# Mutations at the interface of a minibinder and a Limnohabitans lipocalin-like protein

The binder covers one face of a β-sheet, with its adjoining loops, on a lipocalin-like domain-containing protein from an unclassified Limnohabitans. On this surface, a cluster of acidic side chains lies beside valine, isoleucine, leucine and threonine residues. The binder, an 83-residue miniprotein, meets it with its own strands and loops. All structures and effects on binding described here are predicted by computation, not measured.

Target sequence: MKPLIKPFGRRPAMLLLSLALTGCNLALSPPDCPPGQLLGADKLLGHWTVQLAGAAQPWALSLSPHPEHQGSLRGELRQGDQRYPVVADLEGREFTMEESHDGQRIAATWLGTAVHGHCGRWVQGERVVTNQAAEGFSMRRAP

Starting binder sequence: MLAAIVKVLKDSGLEVLEDEAFANPKRGRVVAQLLVKNDDGTEFWFNVRIDKRDNKARVRDLSPFTSSPPLKVSAEELEKALQ

Predicted complex (target, then binder):
Amino acid sequence: MKPLIKPFGRRPAMLLLSLALTGCNLALSPPDCPPGQLLGADKLLGHWTVQLAGAAQPWALSLSPHPEHQGSLRGELRQGDQRYPVVADLEGREFTMEESHDGQRIAATWLGTAVHGHCGRWVQGERVVTNQAAEGFSMRRAP
Amino acid sequence: MLAAIVKVLKDSGLEVLEDEAFANPKRGRVVAQLLVKNDDGTEFWFNVRIDKRDNKARVRDLSPFTSSPPLKVSAEELEKALQ
């Protein structure tokens, strides 16, 4: 009795290979967004991890619909224990955000672009504090 | 550009106590913030984003981060003053 000569035509490999190839083909997805697709501000709702070029730790950002300005966003930026109110907009792929420290004056402005092919899940640009040089930022959806 | 905004606000009956602007010259974009006083003496910050591209100015009223009185001047009136 020798199971060494298995009928290769029993096709567990062939059926598995067919299912695997079909599964692999079904697992291949097109990009979430084609290049050049316009994005609505609703793509920015929720929580973000923000990395500034000069910061050792990431910052957090939370965005929700602005209660008074339709189409805009309002939220909170966290730097460690500090919480700063923000307002933000996305027009096409142009991201803007204004950051306040006293809730009334703008302390910093953020200007960025949603990266092509990521459906607004990745934004990068520059943050400018009043009278300071621009600093690069990258923000991505929080896990 | 800031001077034109201040003029429109003053012409509408607002007093402008302070003005300040941040610029990003690479994108033709300015954020202006102004401390204004209306006719009842209430002081509040008025914040706008100004985008100048292709010889056109677009103005977006940046909402205050807290509640503030409604502004008498629309973003469209400010845009006209910047053309």
């Amino acid at each position: 009795m020798k199971p060494l000569i298995k009928p290769f035509g029993r096709r567990p490999a062939m059926l598995l290979l067919s299912l695997a190839l079909t599964g692999c083909n079904l697992a291949l997805s097109p990009p979430d967004c084609p290049p050049g697709q316009l994005l609505g501000a609703d793509k920015l709702l929720g929580h973000w991890t923000v990395q500034l070029a000069g910061a050792a730790q990431p910052w957090a950002l939370s965005l929700s619909p602005h209660p008074e300005h339709q189409g805009s966003l309002r939220g909170e930026l966290r730097q460690g224990d500090q919480r700063y109110p923000v307002v933000a907009d996305l027009e096409g792929r142009e991201f803007t955000m204004e950051e306040s420290h006293d809730g009334q004056r703008i302390a910093a402005t953020w200007l960025g672009t949603a990266v092509h092919g990521h459906c607004g899940r990745w934004v990068q640009g520059e943050r400018v504090v009043t009278n300071q040089a621009a600093e690069g930022f990258s923000m991505r959806r929080a896990p | 550009m800031l001077a034109a905004i201040v003029k429109v606000l003053k012409d509408s009956g607002l007093e402008v106590l302070e003005d300040e602007a941040f610029a990003n010259p690479k994108r033709g974009r300015v954020v202006a913030q102004l401390l204004v006083k209306n006719d009842d003496g209430t002081e509040f910050w008025f914040n706008v984003r100004i985008d100048k591209r292709d010889n056109k100015a677009r103005v977006r009223d940046l909402s205050p981060f807290t509640s503030s009185p409604p502004l008498k001047v629309s973003a469209e009136e400010l845009e006209k003053a910047l053309q």

Each mutant is made from, and compared with, the current lead, which is the best design so far and initially the starting sequence. Mutations are always in the binder.

## The strands and loops around target I106 and L111

T66→S removes a methyl group from a loop residue that only grazes target G103 and Q104. The mutant is level with the current lead by the score and is not kept. S66 makes no lasting contact with the target, and the lost methyl probably contributes little.

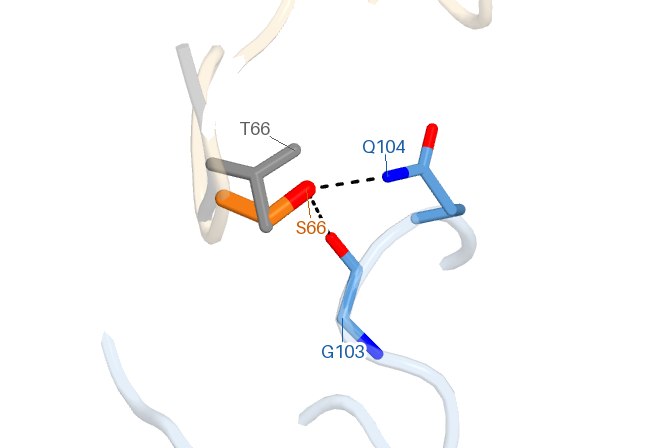
T66→S beside target G103 and Q104, with the old side chain in gray, the new one in orange and target residues in blue. Only one of the repeated predictions is pictured each time, with dashes for its possible hydrogen bonds; the description keeps to bonds found in a majority of the models.

Q33→W replaces a strand 2 glutamine that lies against target R105 and I106 and hydrogen-bonds to the I106 backbone. The mutation is predicted to destabilize the complex greatly. No reliable binding arrangement emerges, so the new contacts are unknown. A plausible explanation is that a bulky, rigid indole cannot reach the backbone as the slender glutamine does.

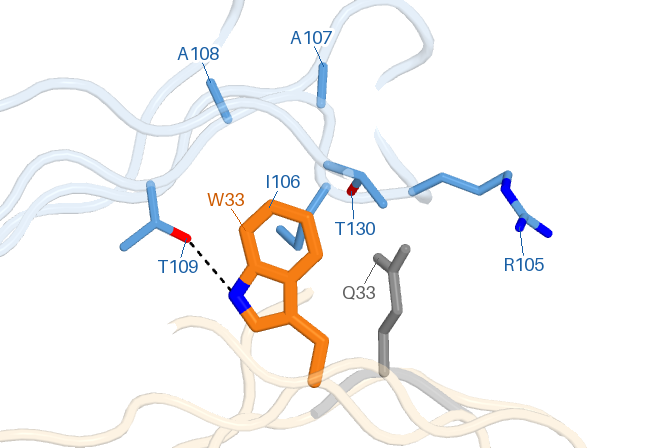
Q33→W with target R105, I106, T109 and T130.

R27→A truncates a loop arginine that rests on target L111. The score is essentially unchanged, and the arginine stays. Alanine still touches L111, which suggests that this contact does not need a long or charged side chain.

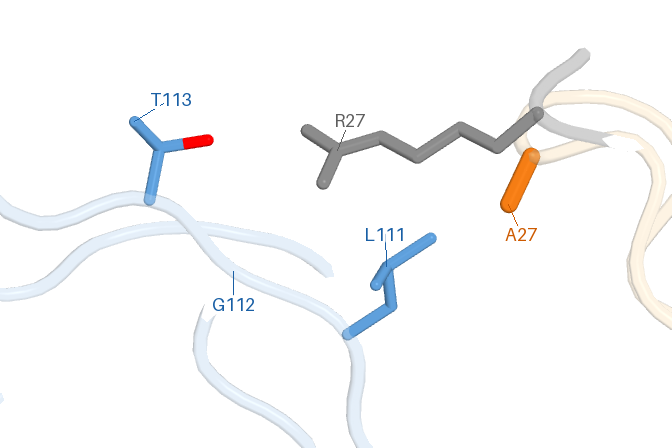
R27→A with target L111, G112 and T113.

On strand 1, F22→N puts a small amide in place of a ring that contacts target I106 and T130. Predicted stability is about the same, and the mutation is not adopted. N22 only brushes those residues, while binder Q33 loses its contact with target R105 and binder R27 gains a salt bridge to target E94. Either the ring adds little or the new salt bridge offsets its loss.

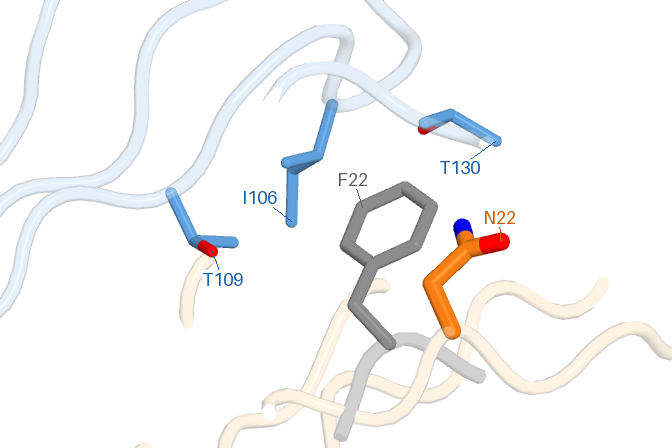
F22→N with target I106, T109 and T130.

Q33→Y introduces a phenol where glutamine contacts target R105 and bonds to the backbone of target I106. This mutant is inferior by the score and cannot be placed on the target with confidence. Tyrosine and tryptophan can both donate a hydrogen bond, so their shared difficulty is probably the shape and bulk of a ring at this position.

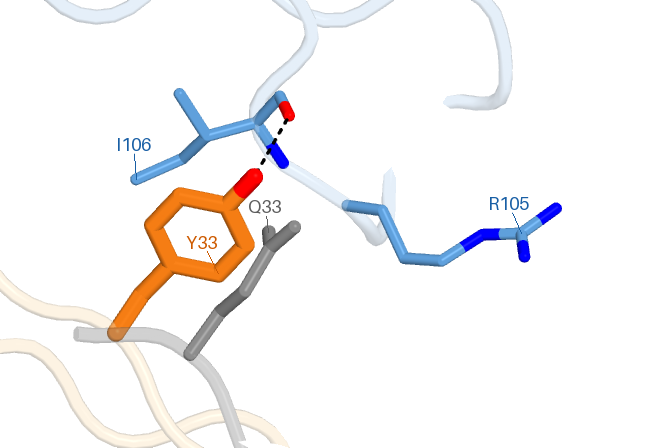
Q33→Y with target R105 and I106.

F65→P removes a loop phenylalanine that spreads across target P85, V86, V87, E98, S100, G103, Q104 and I106. The score hardly moves, and the current lead stands. Proline holds none of these contacts steadily, so the contacts do not explain the result. An extensive footprint in a model need not mean that a residue is indispensable.

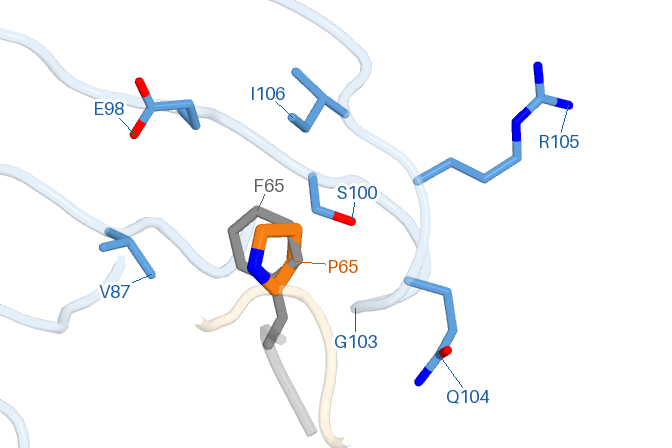
F65→P with target V87, E98, S100, Q104 and I106.

F22→H/Q33→Y alters two neighbors of target I106: the ring that also touches target T130, and the glutamine that bonds to the I106 backbone. The pair is predicted to destabilize the complex, and the binder's placement is uncertain. Q33→Y alone has a similar effect and could account for the result, with no sign that histidine compensates.

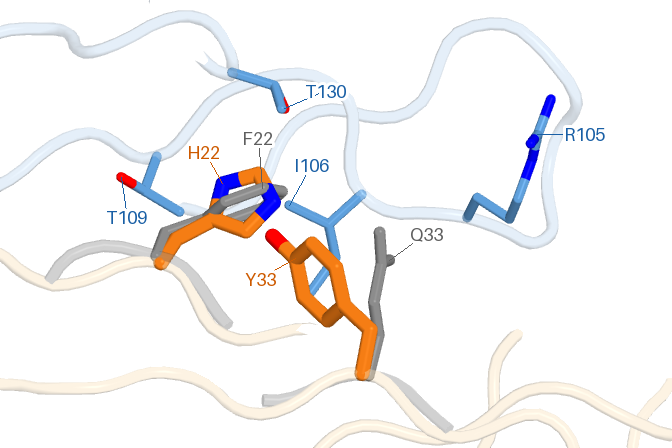
F22→H/Q33→Y laid onto the earlier design's pose, with target R105, I106, T109 and T130.

F22→N/W45→L removes the ring next to target I106 and T130 together with a strand 3 indole that lies on target Q104 and R105. By the score, the double mutant is inferior, and it yields no dependable model of the complex. Since F22→N alone is tolerated, the likely cause is W45→L or the combined loss of both rings. Leucine may be too small to cover the target loop as tryptophan does.

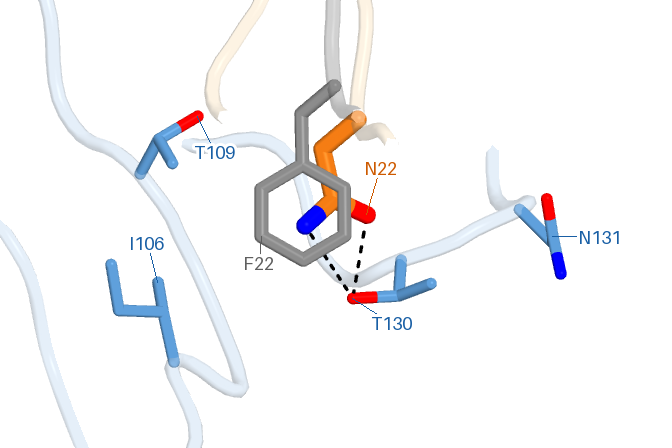
The F22→N mutation of the double mutant, with target I106, T109, T130 and N131.

E20→S removes a negative charge from a strand 1 position in marginal contact with target T130. The change is predicted to be neutral and is not retained. Serine has no persistent partner on the target, as fits a position at the rim of the interface.

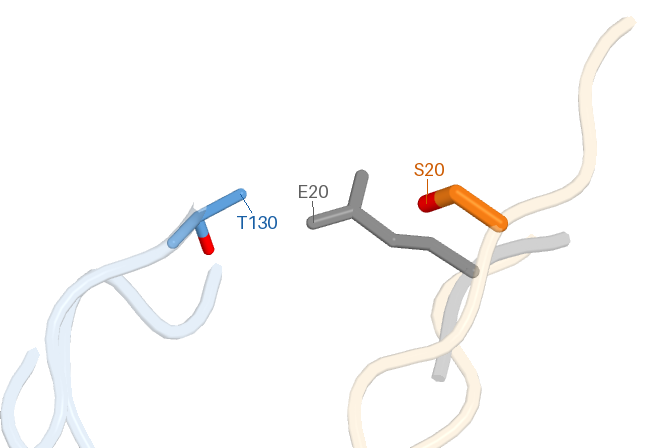
E20→S with target T130.

## The sheet around target E98, T109 and L111

V31→Y enlarges a strand 2 residue whose contact is with target T109. The mutant is far superior by the score and becomes the current lead. Y31 keeps the T109 contact, extends to target I106 and E98, and hydrogen-bonds to E98. Elsewhere, binder R27 gains a salt bridge to target E94, and binder R29 replaces binder R49 as the hydrogen-bond partner of target T96.

Tyrosine probably suits this site because the surface is chemically mixed. Its ring covers nonpolar atoms beyond the reach of valine, while its hydroxyl offers a donor to the nearby carboxylate.

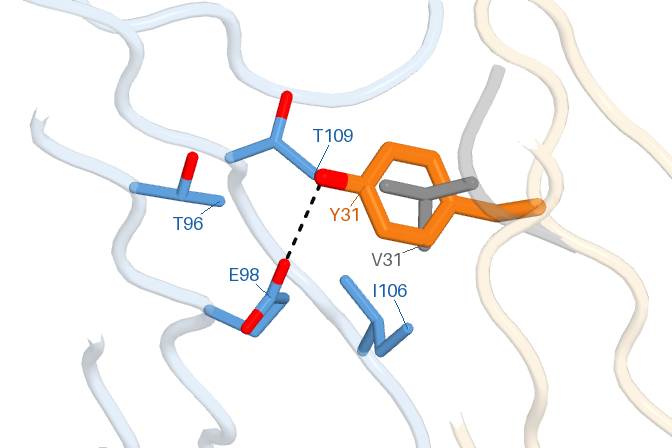
V31→Y with target T96, E98, I106 and T109.

R27→Y exchanges the arginine, which now pairs with target E94 as well as touching target L111, for an uncharged aromatic residue. Mutant and current lead are comparable by the score, so R27 remains. Y27 lies against both E94 and L111 without a salt bridge. The ion pair may be worth little here, or ring packing may substitute for it.

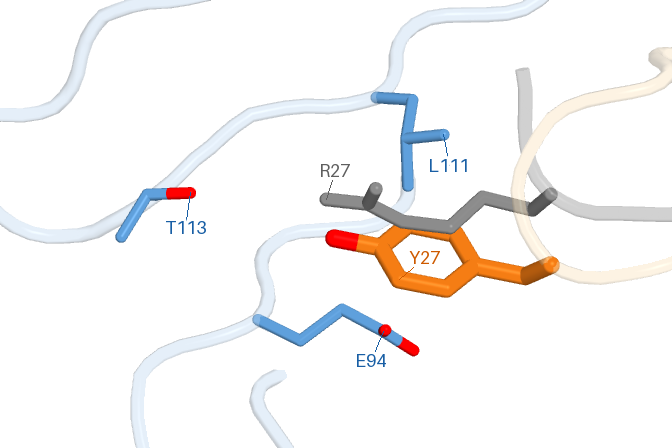
R27→Y with target E94, L111 and T113.

R27→E/Y31→A reverses the charge beside target E94 and L111 and removes the phenol that engages target E98, I106 and T109. A large destabilization of the complex is predicted. E27 has no steady contact, and A31 scarcely reaches E98. Among other rearrangements, binder K26 loses a salt bridge to target E126, and binder N47 loses a hydrogen bond to the backbone of target Q104.

Loss of the tyrosine is a likely contributor, given its advantage over valine and the tolerance of position 27 for alanine and tyrosine. However, glutamate could also be repelled by target E94, and this mutant does not separate the two effects.

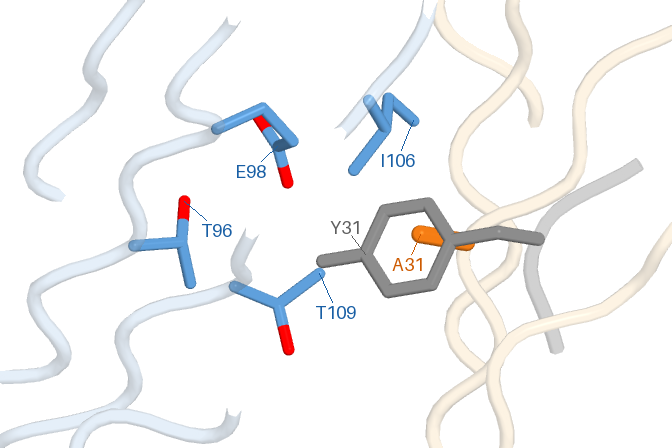
The Y31→A mutation of the double mutant, with target T96, E98, I106 and T109.

N24→F replaces a strand 1 asparagine that, in the current lead, only skims target T109 and L111. The mutation is predicted to stabilize the complex and is carried forward with Y31. F24 settles against target T109, L111 and V128. Binder R27 gains a hydrogen bond to the backbone of target G112 and binder R29 packs against target T96, although binder K26 gives up its salt bridge to target E126. The benefit plausibly comes from covering a largely nonpolar patch that a small amide leaves exposed.

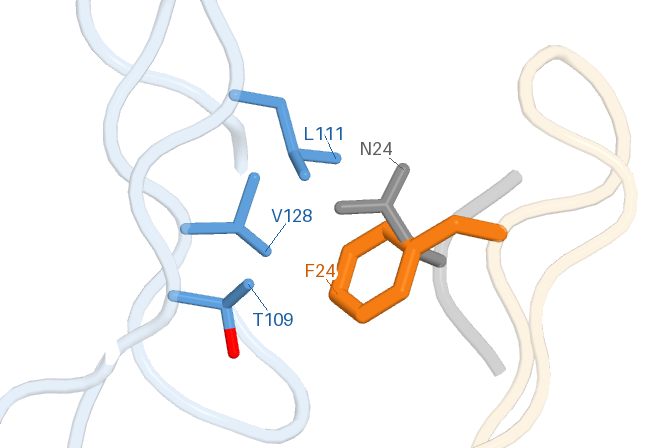
N24→F with target T109, L111 and V128.

## The binder's helix 1 and strands 3 and 4

V6→A trims a helix 1 residue that has no regular contact with the target. No appreciable change in stability is predicted, and valine is retained. Alanine likewise stays out of the interface. A salt bridge appears between binder R60 and target E91, but brings no evident advantage.

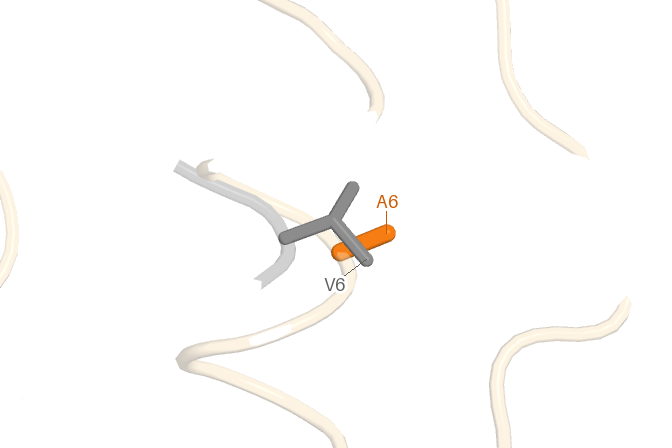
V6→A, with no target residue close enough to be drawn.

N47→V/L62→I replaces a strand 3 asparagine that hydrogen-bonds to the backbone of target Q104, and a strand 4 leucine that now has no stable target contact. Superior by the score, this mutant becomes the current lead. V47 rests on target I106, and I62 lightly touches target H69. The backbone of binder W45 now bonds to target Q104, binder R29 forms a salt bridge with target E98, and binder R49 bonds to target S72. Some contacts with target T96 are lost, as is a salt bridge from binder R58 to target E91.

Valine may extend the nonpolar cover over I106, and both new residues are β-branched, a shape that generally favors strands. Neither mutation is tested alone, so the gain belongs to the pair.

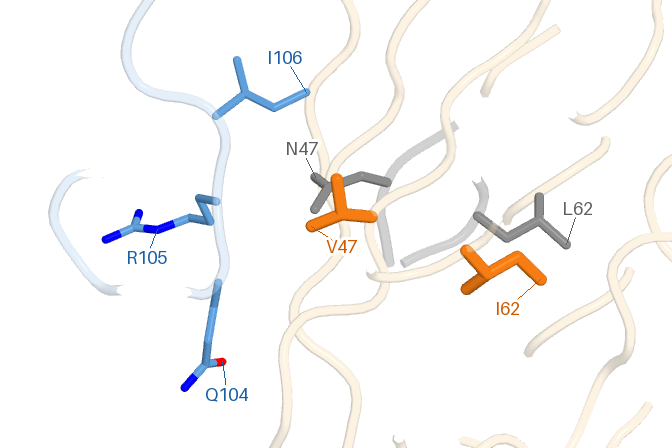
N47→V/L62→I with target Q104, R105 and I106.

## The binder loop facing target V87 and E68

F65→P/S68→A removes the ring that spans the target surface from P85 and V87 to Q104 and I106, along with a serine that hydrogen-bonds to target E68 through both side chain and backbone. Together these mutations are predicted to destabilize the complex. Neither new residue maintains a target contact, and the binder shifts. Its R29 trades target E98 for E91 and a hydrogen bond to T96, while its R49 loses target S72 and V87.

F65→P alone is neutral in the starting design, so the cost here may reflect S68→A, the combination, or a greater reliance on F65 in the current lead.

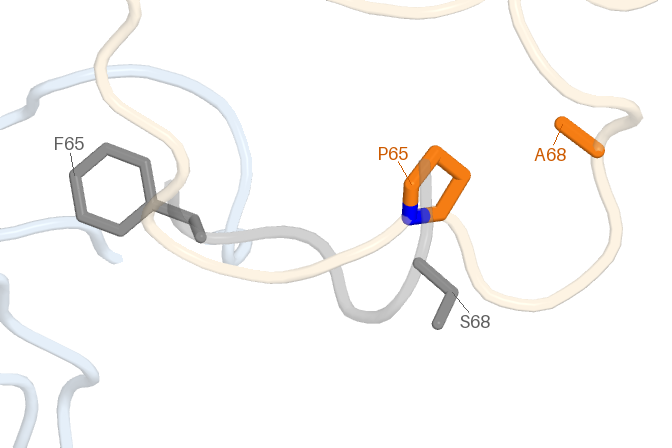
F65→P/S68→A with the old binder laid onto the new pose and no target residue close enough to be drawn.

S68→L substitutes a nonpolar side chain for the binder serine that bonds to target E68. The score shows no clear difference, and the mutation is not kept. The bonds to E68 disappear, while binder F65 adds contacts with target E99 and R105. One reading is that the loop can spare either F65 or S68 but not both, although the single mutations are made in different backgrounds and leucine is not equivalent to alanine.

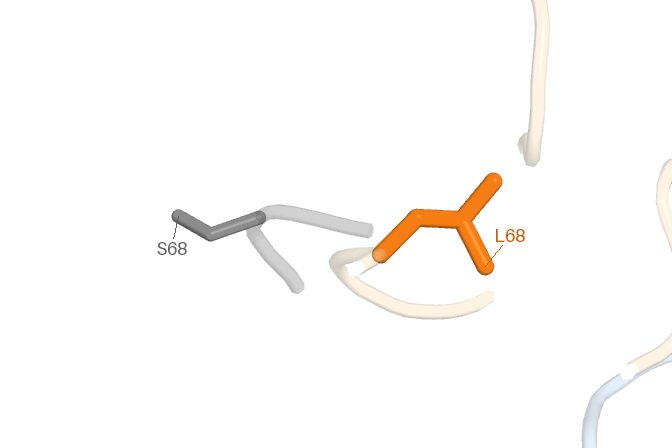
S68→L with the old binder laid onto the new pose and no target residue near enough to be shown.

## The interface as a whole

The best design overall is N24→F/V31→Y/N47→V/L62→I. It is far superior to the starting design by the score, and its interface is predicted with confidence.

Final binder sequence: MLAAIVKVLKDSGLEVLEDEAFAFPKRGRVYAQLLVKNDDGTEFWFVVRIDKRDNKARVRDISPFTSSPPLKVSAEELEKALQ

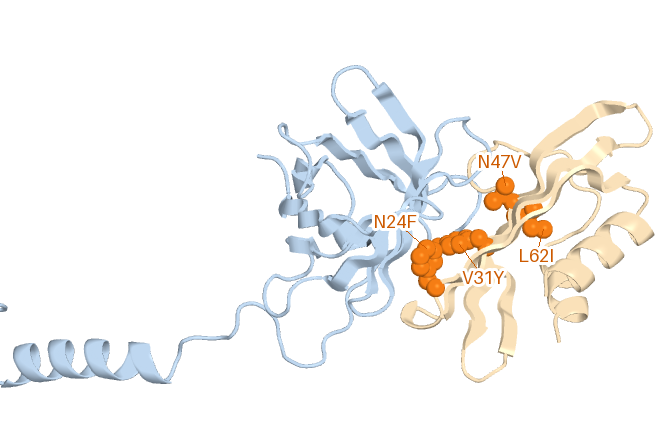
The whole final complex, with the target in pale blue, the binder in pale orange and the side chains that differ from the start as orange spheres.

The predictions favor a binder that covers the target's I106, T109, L111 and V128 while supplying polar partners to the groups beside them. The clearest preferences are tyrosine at binder position 31, which combines packing with a hydrogen bond to target E98, and phenylalanine at position 24. Valine at 47 and isoleucine at 62 are favored as a pair. Glutamine at 33 supplies a hydrogen bond to the target backbone, and tryptophan at 45 appears worth keeping, on less direct evidence. Binder R29, R49, R53 and R60 complement the target's acidic D89, E91, E94 and E98, though no mutant tests them.

Binder positions 6, 20, 22, 27, 65, 66 and 68 each tolerate the single mutations tried, without clear gain. The predictions argue against a large aromatic residue at 33, and against three combinations: alanine at 31 with glutamate at 27, loss of both rings at 22 and 45, and loss of both loop contacts at 65 and 68.